# Side-chain replacements in a minibinder against a Morchella stress-response protein

The target is a stress-response A/B barrel domain-containing protein from Morchella.

Target sequence: MTITHIVMLKYPEGTSEATIKQTLDDAIALKSTCLHPKTGKPYMLSVKAGRDNSPEGIQNGFTHLFVMEFENAEDRDYYVAKDPVHQVYVKMLGALPIGAVMVMDFEGGCY

Starting binder sequence: VKKDELEKIVKRYSKSLEKLVNALASKGNYRQAIKYIVLFFMSFIEEVEEEEEDEEEKREVIREFEEFMRKLKRKIRRRKRQ

The two are predicted to dock like this:
Amino acid sequence: MTITHIVMLKYPEGTSEATIKQTLDDAIALKSTCLHPKTGKPYMLSVKAGRDNSPEGIQNGFTHLFVMEFENAEDRDYYVAKDPVHQVYVKMLGALPIGAVMVMDFEGGCY
Amino acid sequence: VKKDELEKIVKRYSKSLEKLVNALASKGNYRQAIKYIVLFFMSFIEEVEEEEEDEEEKREVIREFEEFMRKLKRKIRRRKRQ
Repeated sequence: MTITHIVMLKYPEGTSEATIKQTLDDAIALKSTCLHPKTGKPYMLSVKAGRDNSPEGIQNGFTHLFVMEFENAEDRDYYVAKDPVHQVYVKMLGALPIGAVMVMDFEGGCY
Repeated sequence: VKKDELEKIVKRYSKSLEKLVNALASKGNYRQAIKYIVLFFMSFIEEVEEEEEDEEEKREVIREFEEFMRKLKRKIRRRKRQ
């Protein structure tokens, strides 16, 4: 069963469009640059990123998000804990004045 | 055995960094590519320090990765000027 990994970001008012675009483009690039430790090949199944456009108005100030899929929990665990590309991406985000980050993961059909 | 583990770390970091830098440079993101090279070096040092206690072994693999980084930086600079 695939694992869905969701990262929501709260960019403060006045954050430049170029900065936002760069961080989302970098997240999208993770699909091709995060390599499996055994095979040396990409292991992330998909990544999507974008600006919130929900009309319901209950985003609680979150402005952008990216969504990733992994084949299994082992690949997701490697990504989060060990993958050097992910680790430096997290350091890069930590240097930005992002107001909040929320992370949630799920396996489809697990309630 | 320890030496084999350090070489695996060098190979993994080098392969990942080269792929990331090439992807960024192909889009003209040269400043971001340089930024990631620096961050990768810091992360590489942290993992090497955790894995090995022998100072000479650590210095050898660190020098190897530093030379790789210098080659990547020169490649980016040439591409930026084109």

All structures and binding changes described here come from computational prediction, and none has been observed in an experiment.

Trial 1. Y36D, in the binder's second helix, is predicted to bind worse than the starting design, which remains the template, the best design so far on which each trial builds. Y36 hydrogen-bonds to the target's D26 and lies against both D26 and V88. With aspartate, the model cannot place the binder with confidence, so any explanation is tentative. Removing a large ring and putting a negative charge near the acidic D26 could both be costly.

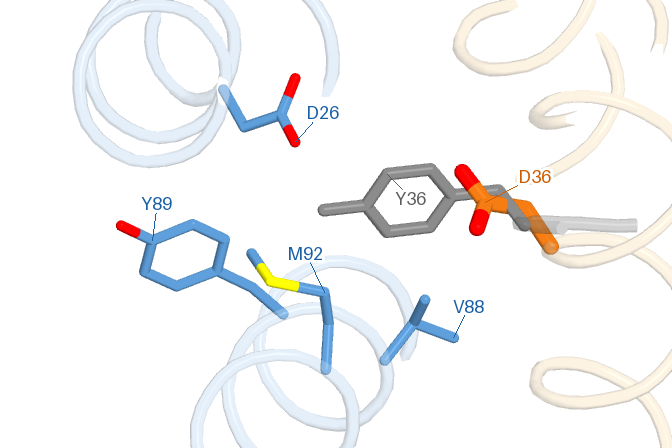
Y36D with target residues D26, V88, Y89 and M92, showing the old side chain in gray, the new one in orange and the target's residues in blue. Each close-up shows one of several predicted models, with close polar atoms joined by dashes; the discussion ignores those that don't recur across predictions.

Trial 2. K19L, in the first helix, leaves predicted binding about the same and is not kept. The lysine touches the target's S32 and L35 and hydrogen-bonds to the S32 backbone. Leucine retains only the L35 contact. Either the lysine's bond is worth little, or a nonpolar partner for L35 makes up for it.

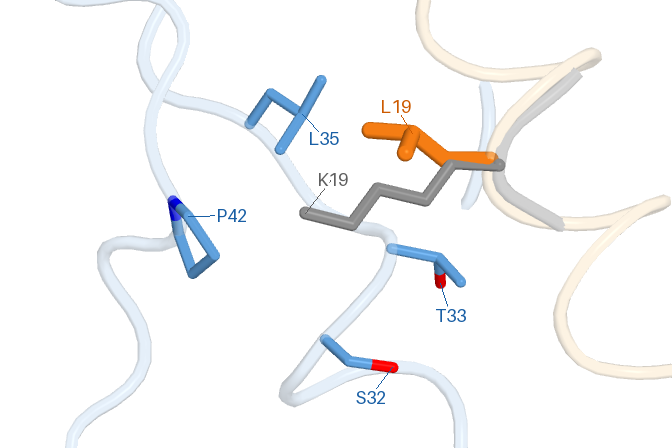
K19L with target residues S32, T33, L35 and P42.

Trial 3. L20V, in the first helix, gives a predicted gain and becomes the template. Leucine touches only the target's T33, whereas valine touches both T33 and V85. The shorter, branched side chain may let the helix settle more comfortably against these two residues. The gain comes even though the binder's Y36 loses its hydrogen bond and packing with target D26, which suggests that this bond is dispensable.

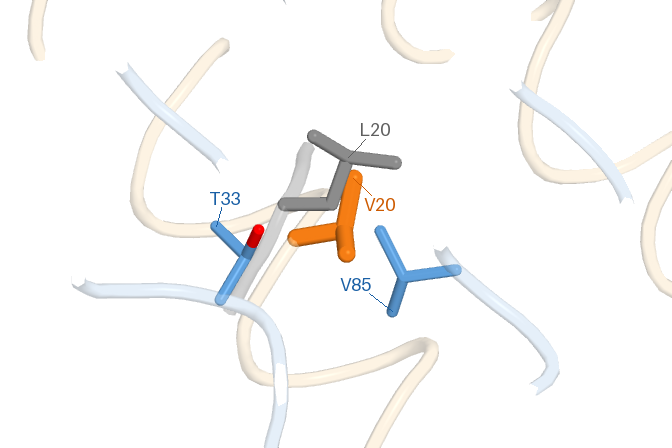
L20V with target residues T33 and V85.

Trial 4. With Y13S, in the first helix, predicted binding is weaker, so tyrosine stays. Its ring rests on the target's P84, which serine hardly reaches. Aromatic rings pack well against proline, and losing that surface is a likely cause. The effect also spreads to the second helix, where binder Q32 loses target Q22 and D26, and binder Y36 loses target M92.

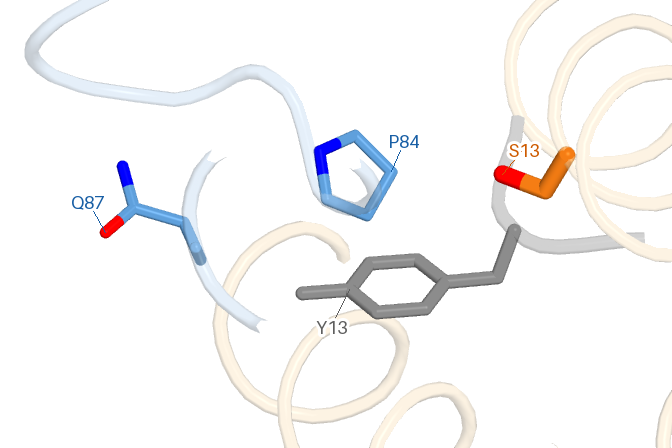
Y13S with target residues P84 and Q87.

Trial 5. F40W, in the second helix, brings a large predicted loss and is discarded. The phenylalanine covers a nonpolar patch formed by the target's P84, V85 and V88. The tryptophan design has no reliable modelled placement, so its contacts cannot be compared. The larger ring system may not fit the space that phenylalanine fills.

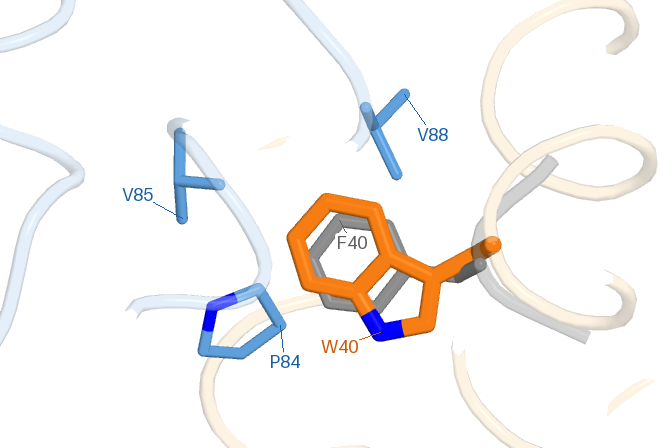
F40W with target residues P84, V85 and V88.

Trial 6. K19N is predicted to bind better and joins L20V in the template. In the preceding template, the lysine merely touches the target's S32. Asparagine hydrogen-bonds to the backbone of both S32 and T33 and packs against L35. A short amide suits the backbone groups exposed near the end of a helix, although its compact size could matter as much as its bonds. Elsewhere, binder K15 gains a contact with target G40, while binder V20 loses target V85.

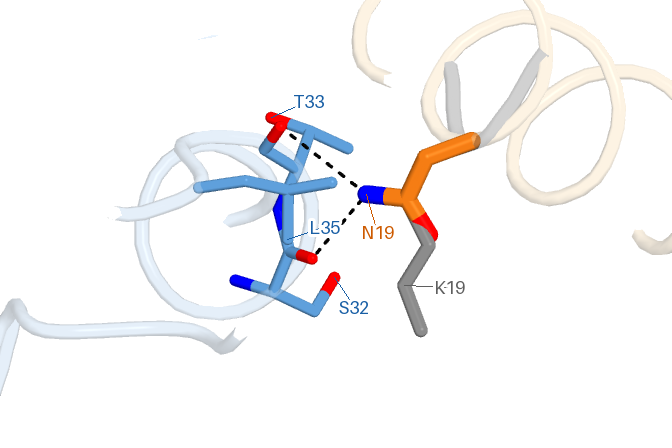
K19N with target residues S32, T33 and L35.

Trial 7. A23P, in the first helix, makes no appreciable difference to predicted binding, and the template keeps alanine. Alanine only grazes the target's T33, and proline has no consistent target contact. Binder V20 regains target V85, and binder Y36 recovers its bond and packing with target D26. Proline usually strains a helix, so these recovered contacts might be offsetting a cost.

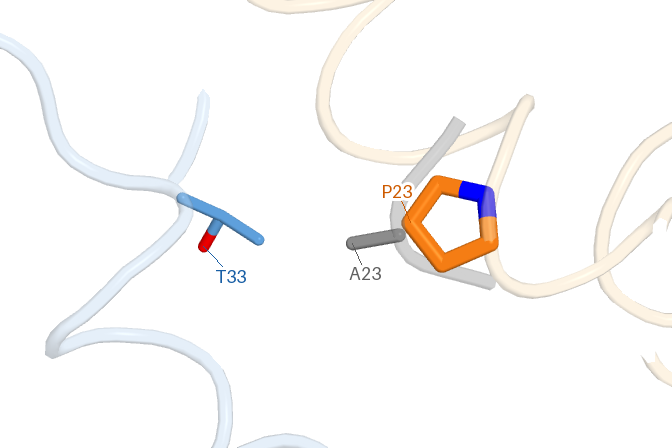
A23P with target residue T33.

Trial 8. Predicted binding holds level with N19V, which is not adopted. Valine gives up both of the asparagine's backbone hydrogen bonds and packs against the target's T33 and L35. Meanwhile, the contact with target M92 passes from binder K35 to binder Q32. The tie suggests that the hydrogen bonds are not essential at position 19, since a compact nonpolar side chain does about as well.

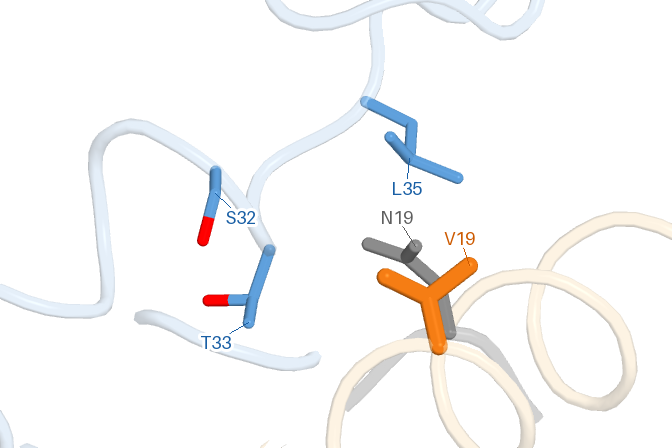
N19V with target residues S32, T33 and L35.

Trial 9. V20S is expected to hurt, and valine is retained. Both side chains touch the target's T33, and the serine design even adds contacts from binder R12 and S16 to target P84, so the contacts alone do not explain the loss. Serine probably buries too little nonpolar surface. Taken with the leucine result, this points to a site that prefers a modestly sized hydrophobic group.

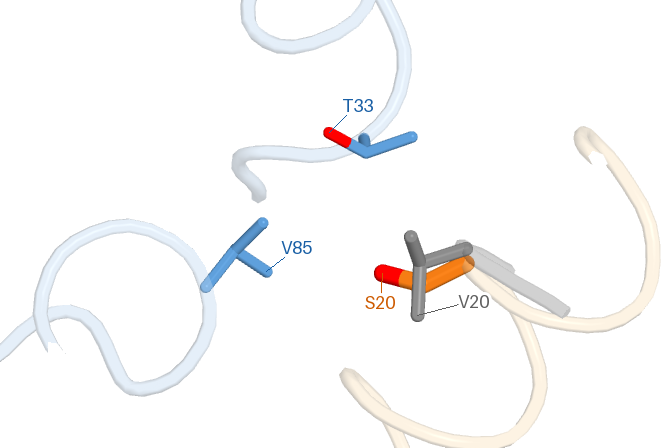
V20S with target residues T33 and V85.

Trial 10. F40L is predicted to bind far worse and is dropped. Leucine still touches the target's P84 and V88 but misses V85. New contacts from binder R12 to target P84 and from binder V20 to target V85 do not compensate. Hydrophobicity alone seems insufficient here, and the flat phenyl ring probably covers the patch in a way that leucine cannot.

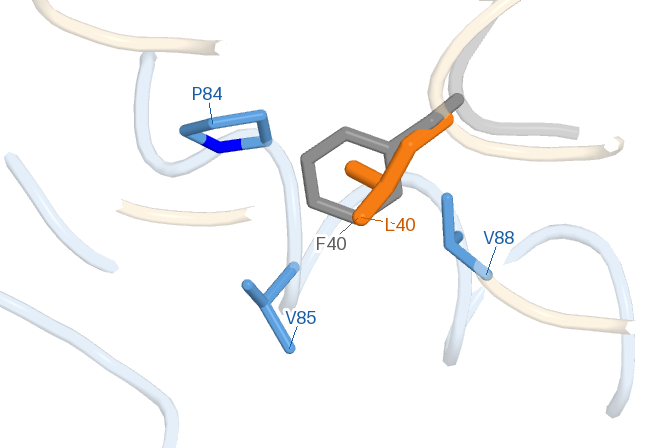
F40L with target residues P84, V85 and V88.

Trial 11. K15L, in the first helix, produces neither a predicted gain nor a loss, so the template is unchanged. Lysine and leucine both lie against L35 and G40 in a target loop. The lysine probably contributes through the hydrocarbon part of its side chain, which leucine can mimic, and its charge appears to matter little.

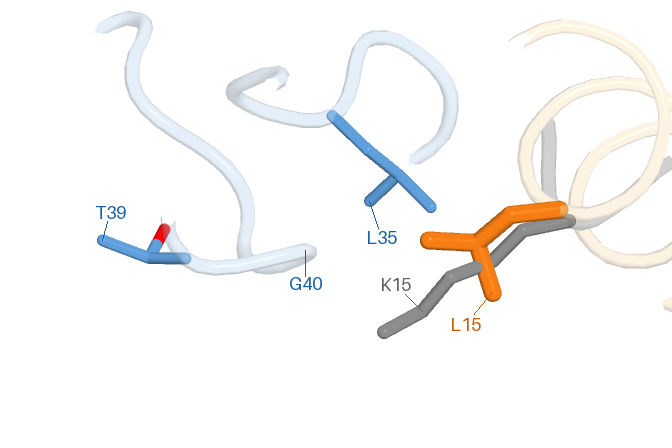
K15L with target residues L35, T39 and G40.

Trial 12. Predicted binding is stronger with A23Y, and this replacement enters the template. Where alanine barely reaches the target's T33, tyrosine spreads across A29, S32 and T33. Binder V20 also regains target V85. These small target side chains plausibly leave room for a broad ring to lie along their helix, covering a surface that neither alanine nor proline uses.

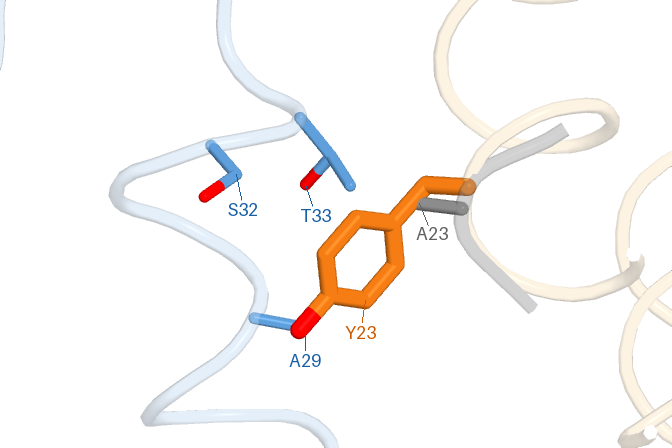
A23Y with target residues A29, S32 and T33.

Trial 13. F40W, now on the template carrying Y23, again gives a large predicted loss and is not kept. This time the model places the binder, and tryptophan touches the same target residues as phenylalanine: P84, V85 and V88. Binder R12 and S16 also gain contacts with P84. Nothing in these contacts accounts for the loss. With both a larger and a smaller side chain faring so poorly, a close requirement for shape is the likeliest reading.

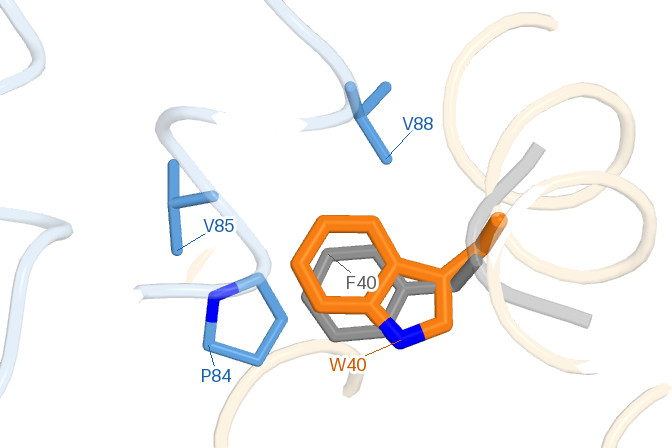
F40W on the Y23 template, with target residues P84, V85 and V88.

Trial 14. N19Y is predicted to bind worse, so asparagine stays. Tyrosine packs against the target's T33 and L35 but lacks the hydrogen bonds to the S32 and T33 backbone. Valine makes that same exchange without a penalty, so the missing bonds are unlikely to be the whole reason. Bulk is a more plausible cause, especially with binder Y23 now sitting one helical turn away.

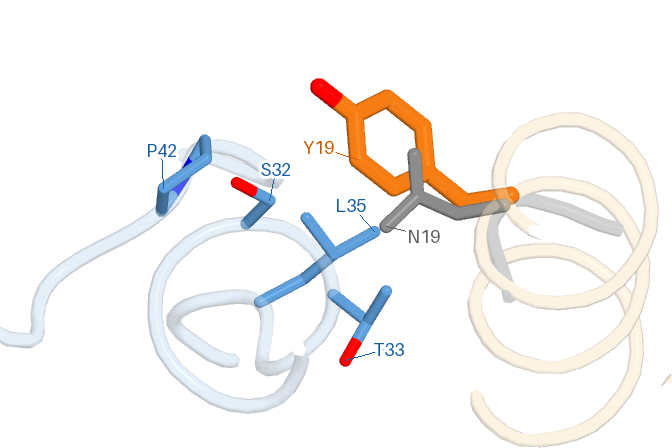
N19Y with target residues S32, T33, L35 and P42.

Trial 15. L24Y, in the first helix, is expected to help and is carried into the template. Leucine makes no lasting contact with the target, while tyrosine reaches far enough to hydrogen-bond to its D26. A hydroxyl on a long, rigid ring is a good donor for a carboxylate. In addition, N29 in the binder's loop gains a hydrogen bond to target Q22, and binder Y36 gains packing on target V85, so the benefit may extend beyond the direct bond.

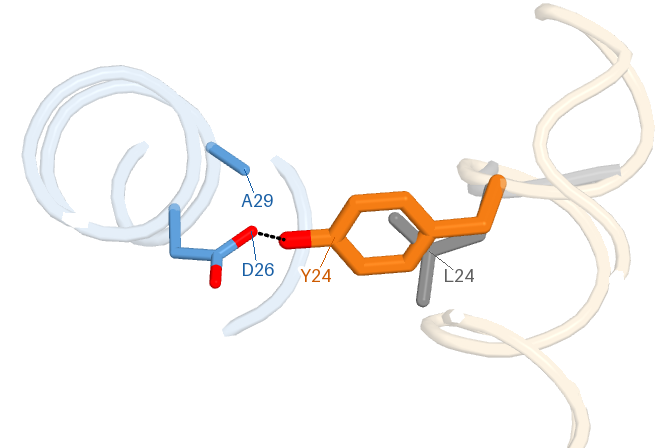
L24Y with target residues D26 and A29.

Trial 16. Q32M, in the binder's second helix, leaves predicted binding essentially unchanged and is set aside. Glutamine touches the target's Q22 and hydrogen-bonds to D26. Methionine keeps Q22 but trades the bond for packing on M92. Binder N29 loses its bond to Q22, while binder S43 gains a hydrogen bond to target K91 and binder E47 a salt bridge to target K82. These exchanges appear to balance.

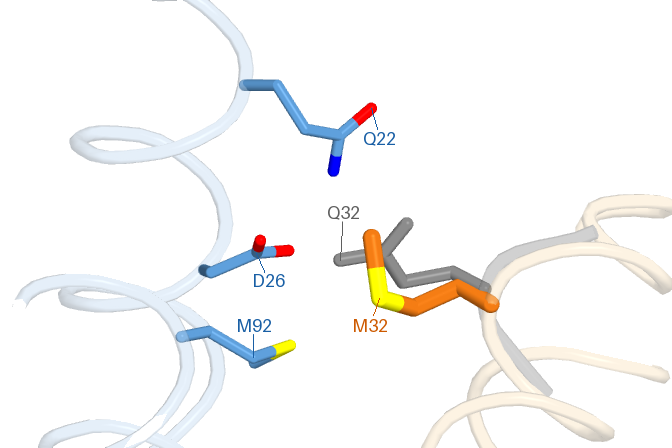
Q32M with target residues Q22, D26 and M92.

Trial 17. S43N, in the second helix, is predicted to bind about as well as the template, which keeps serine. Serine just brushes the target's Q87, V88 and K91. The longer asparagine hydrogen-bonds to Q87 and K91 and packs against K91, but binder Y13 loses its own bond to Q87. One partner for Q87 may simply displace another, and exposed hydrogen bonds often add little because they compete with water.

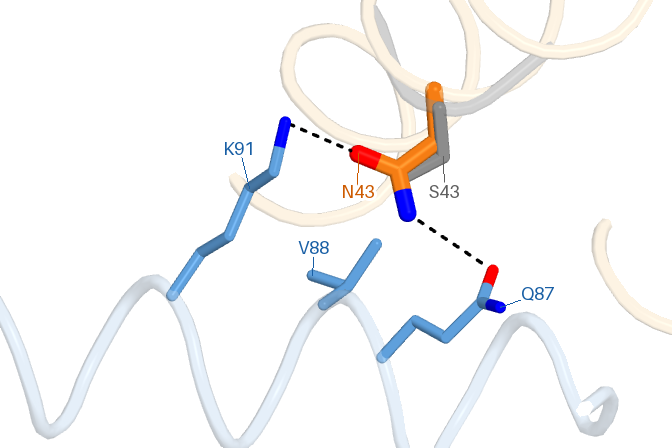
S43N with target residues Q87, V88 and K91.

Trial 18. K35R, in the binder's second helix, has no clear effect on predicted binding and is not retained. Both long, positively charged side chains lie against the target's M92, probably through their hydrocarbon portions. A salt bridge appears between binder E47 and target K82, again without an overall predicted gain.

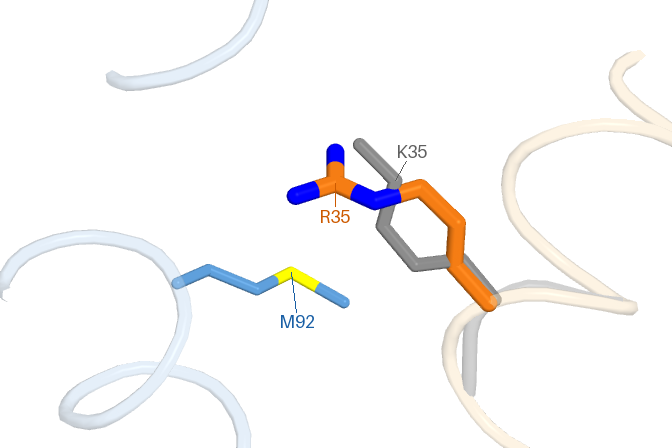
K35R with target residue M92.

The best design overall is the template from trial 15, which carries K19N/L20V/A23Y/L24Y, all in the first helix. It is predicted to bind far better than the starting design, and its interface is modelled with confidence.

Final binder sequence: VKKDELEKIVKRYSKSLENVVNYYASKGNYRQAIKYIVLFFMSFIEEVEEEEEDEEEKREVIREFEEFMRKLKRKIRRRKRQ

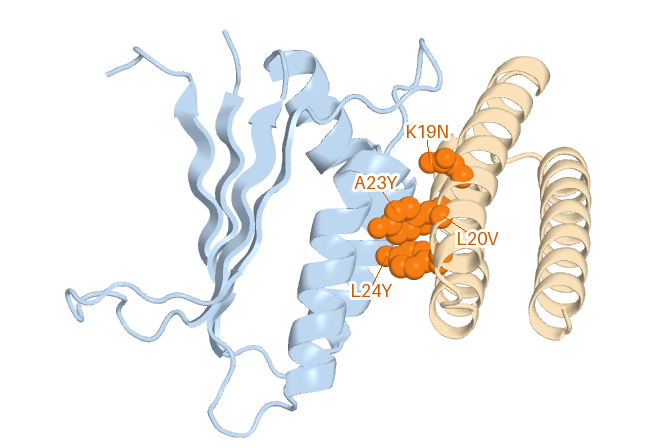
The whole final complex, with the target in pale blue, the binder in pale orange and the side chains that differ from the start as orange spheres.

Against this target, the predictions favor firm coverage of the nonpolar surface formed by its P84, V85, V88 and M92. Binder F40 is the most sensitive position tested and should stay phenylalanine, as both leucine and tryptophan bring large predicted losses. The binder's aromatic Y13 covers P84, and its Y36 covers V85, V88 and M92, with L39 alongside. Avoid serine at position 13 and aspartate at position 36.

Along the target's stretch from D26 to L35, the predictions favor compact side chains at binder positions 19 and 20 and large ones at 23 and 24. Position 19 takes asparagine or valine, but tyrosine is expected to hurt. At position 20, valine is preferred to both the longer leucine and the polar serine. Tyrosine suits position 23, where its ring lies over target A29, S32 and T33, and position 24, where it hydrogen-bonds to target D26.

Binder positions 15, 32, 35 and 43 each tolerate the one alternative tried. Extra polar contacts with the target's K82, Q87 and K91 bring no net predicted gain in these trials. The predictions favor preserving the aromatic core, matching side-chain size to the available space, and reaching target surface that the binder has left uncovered.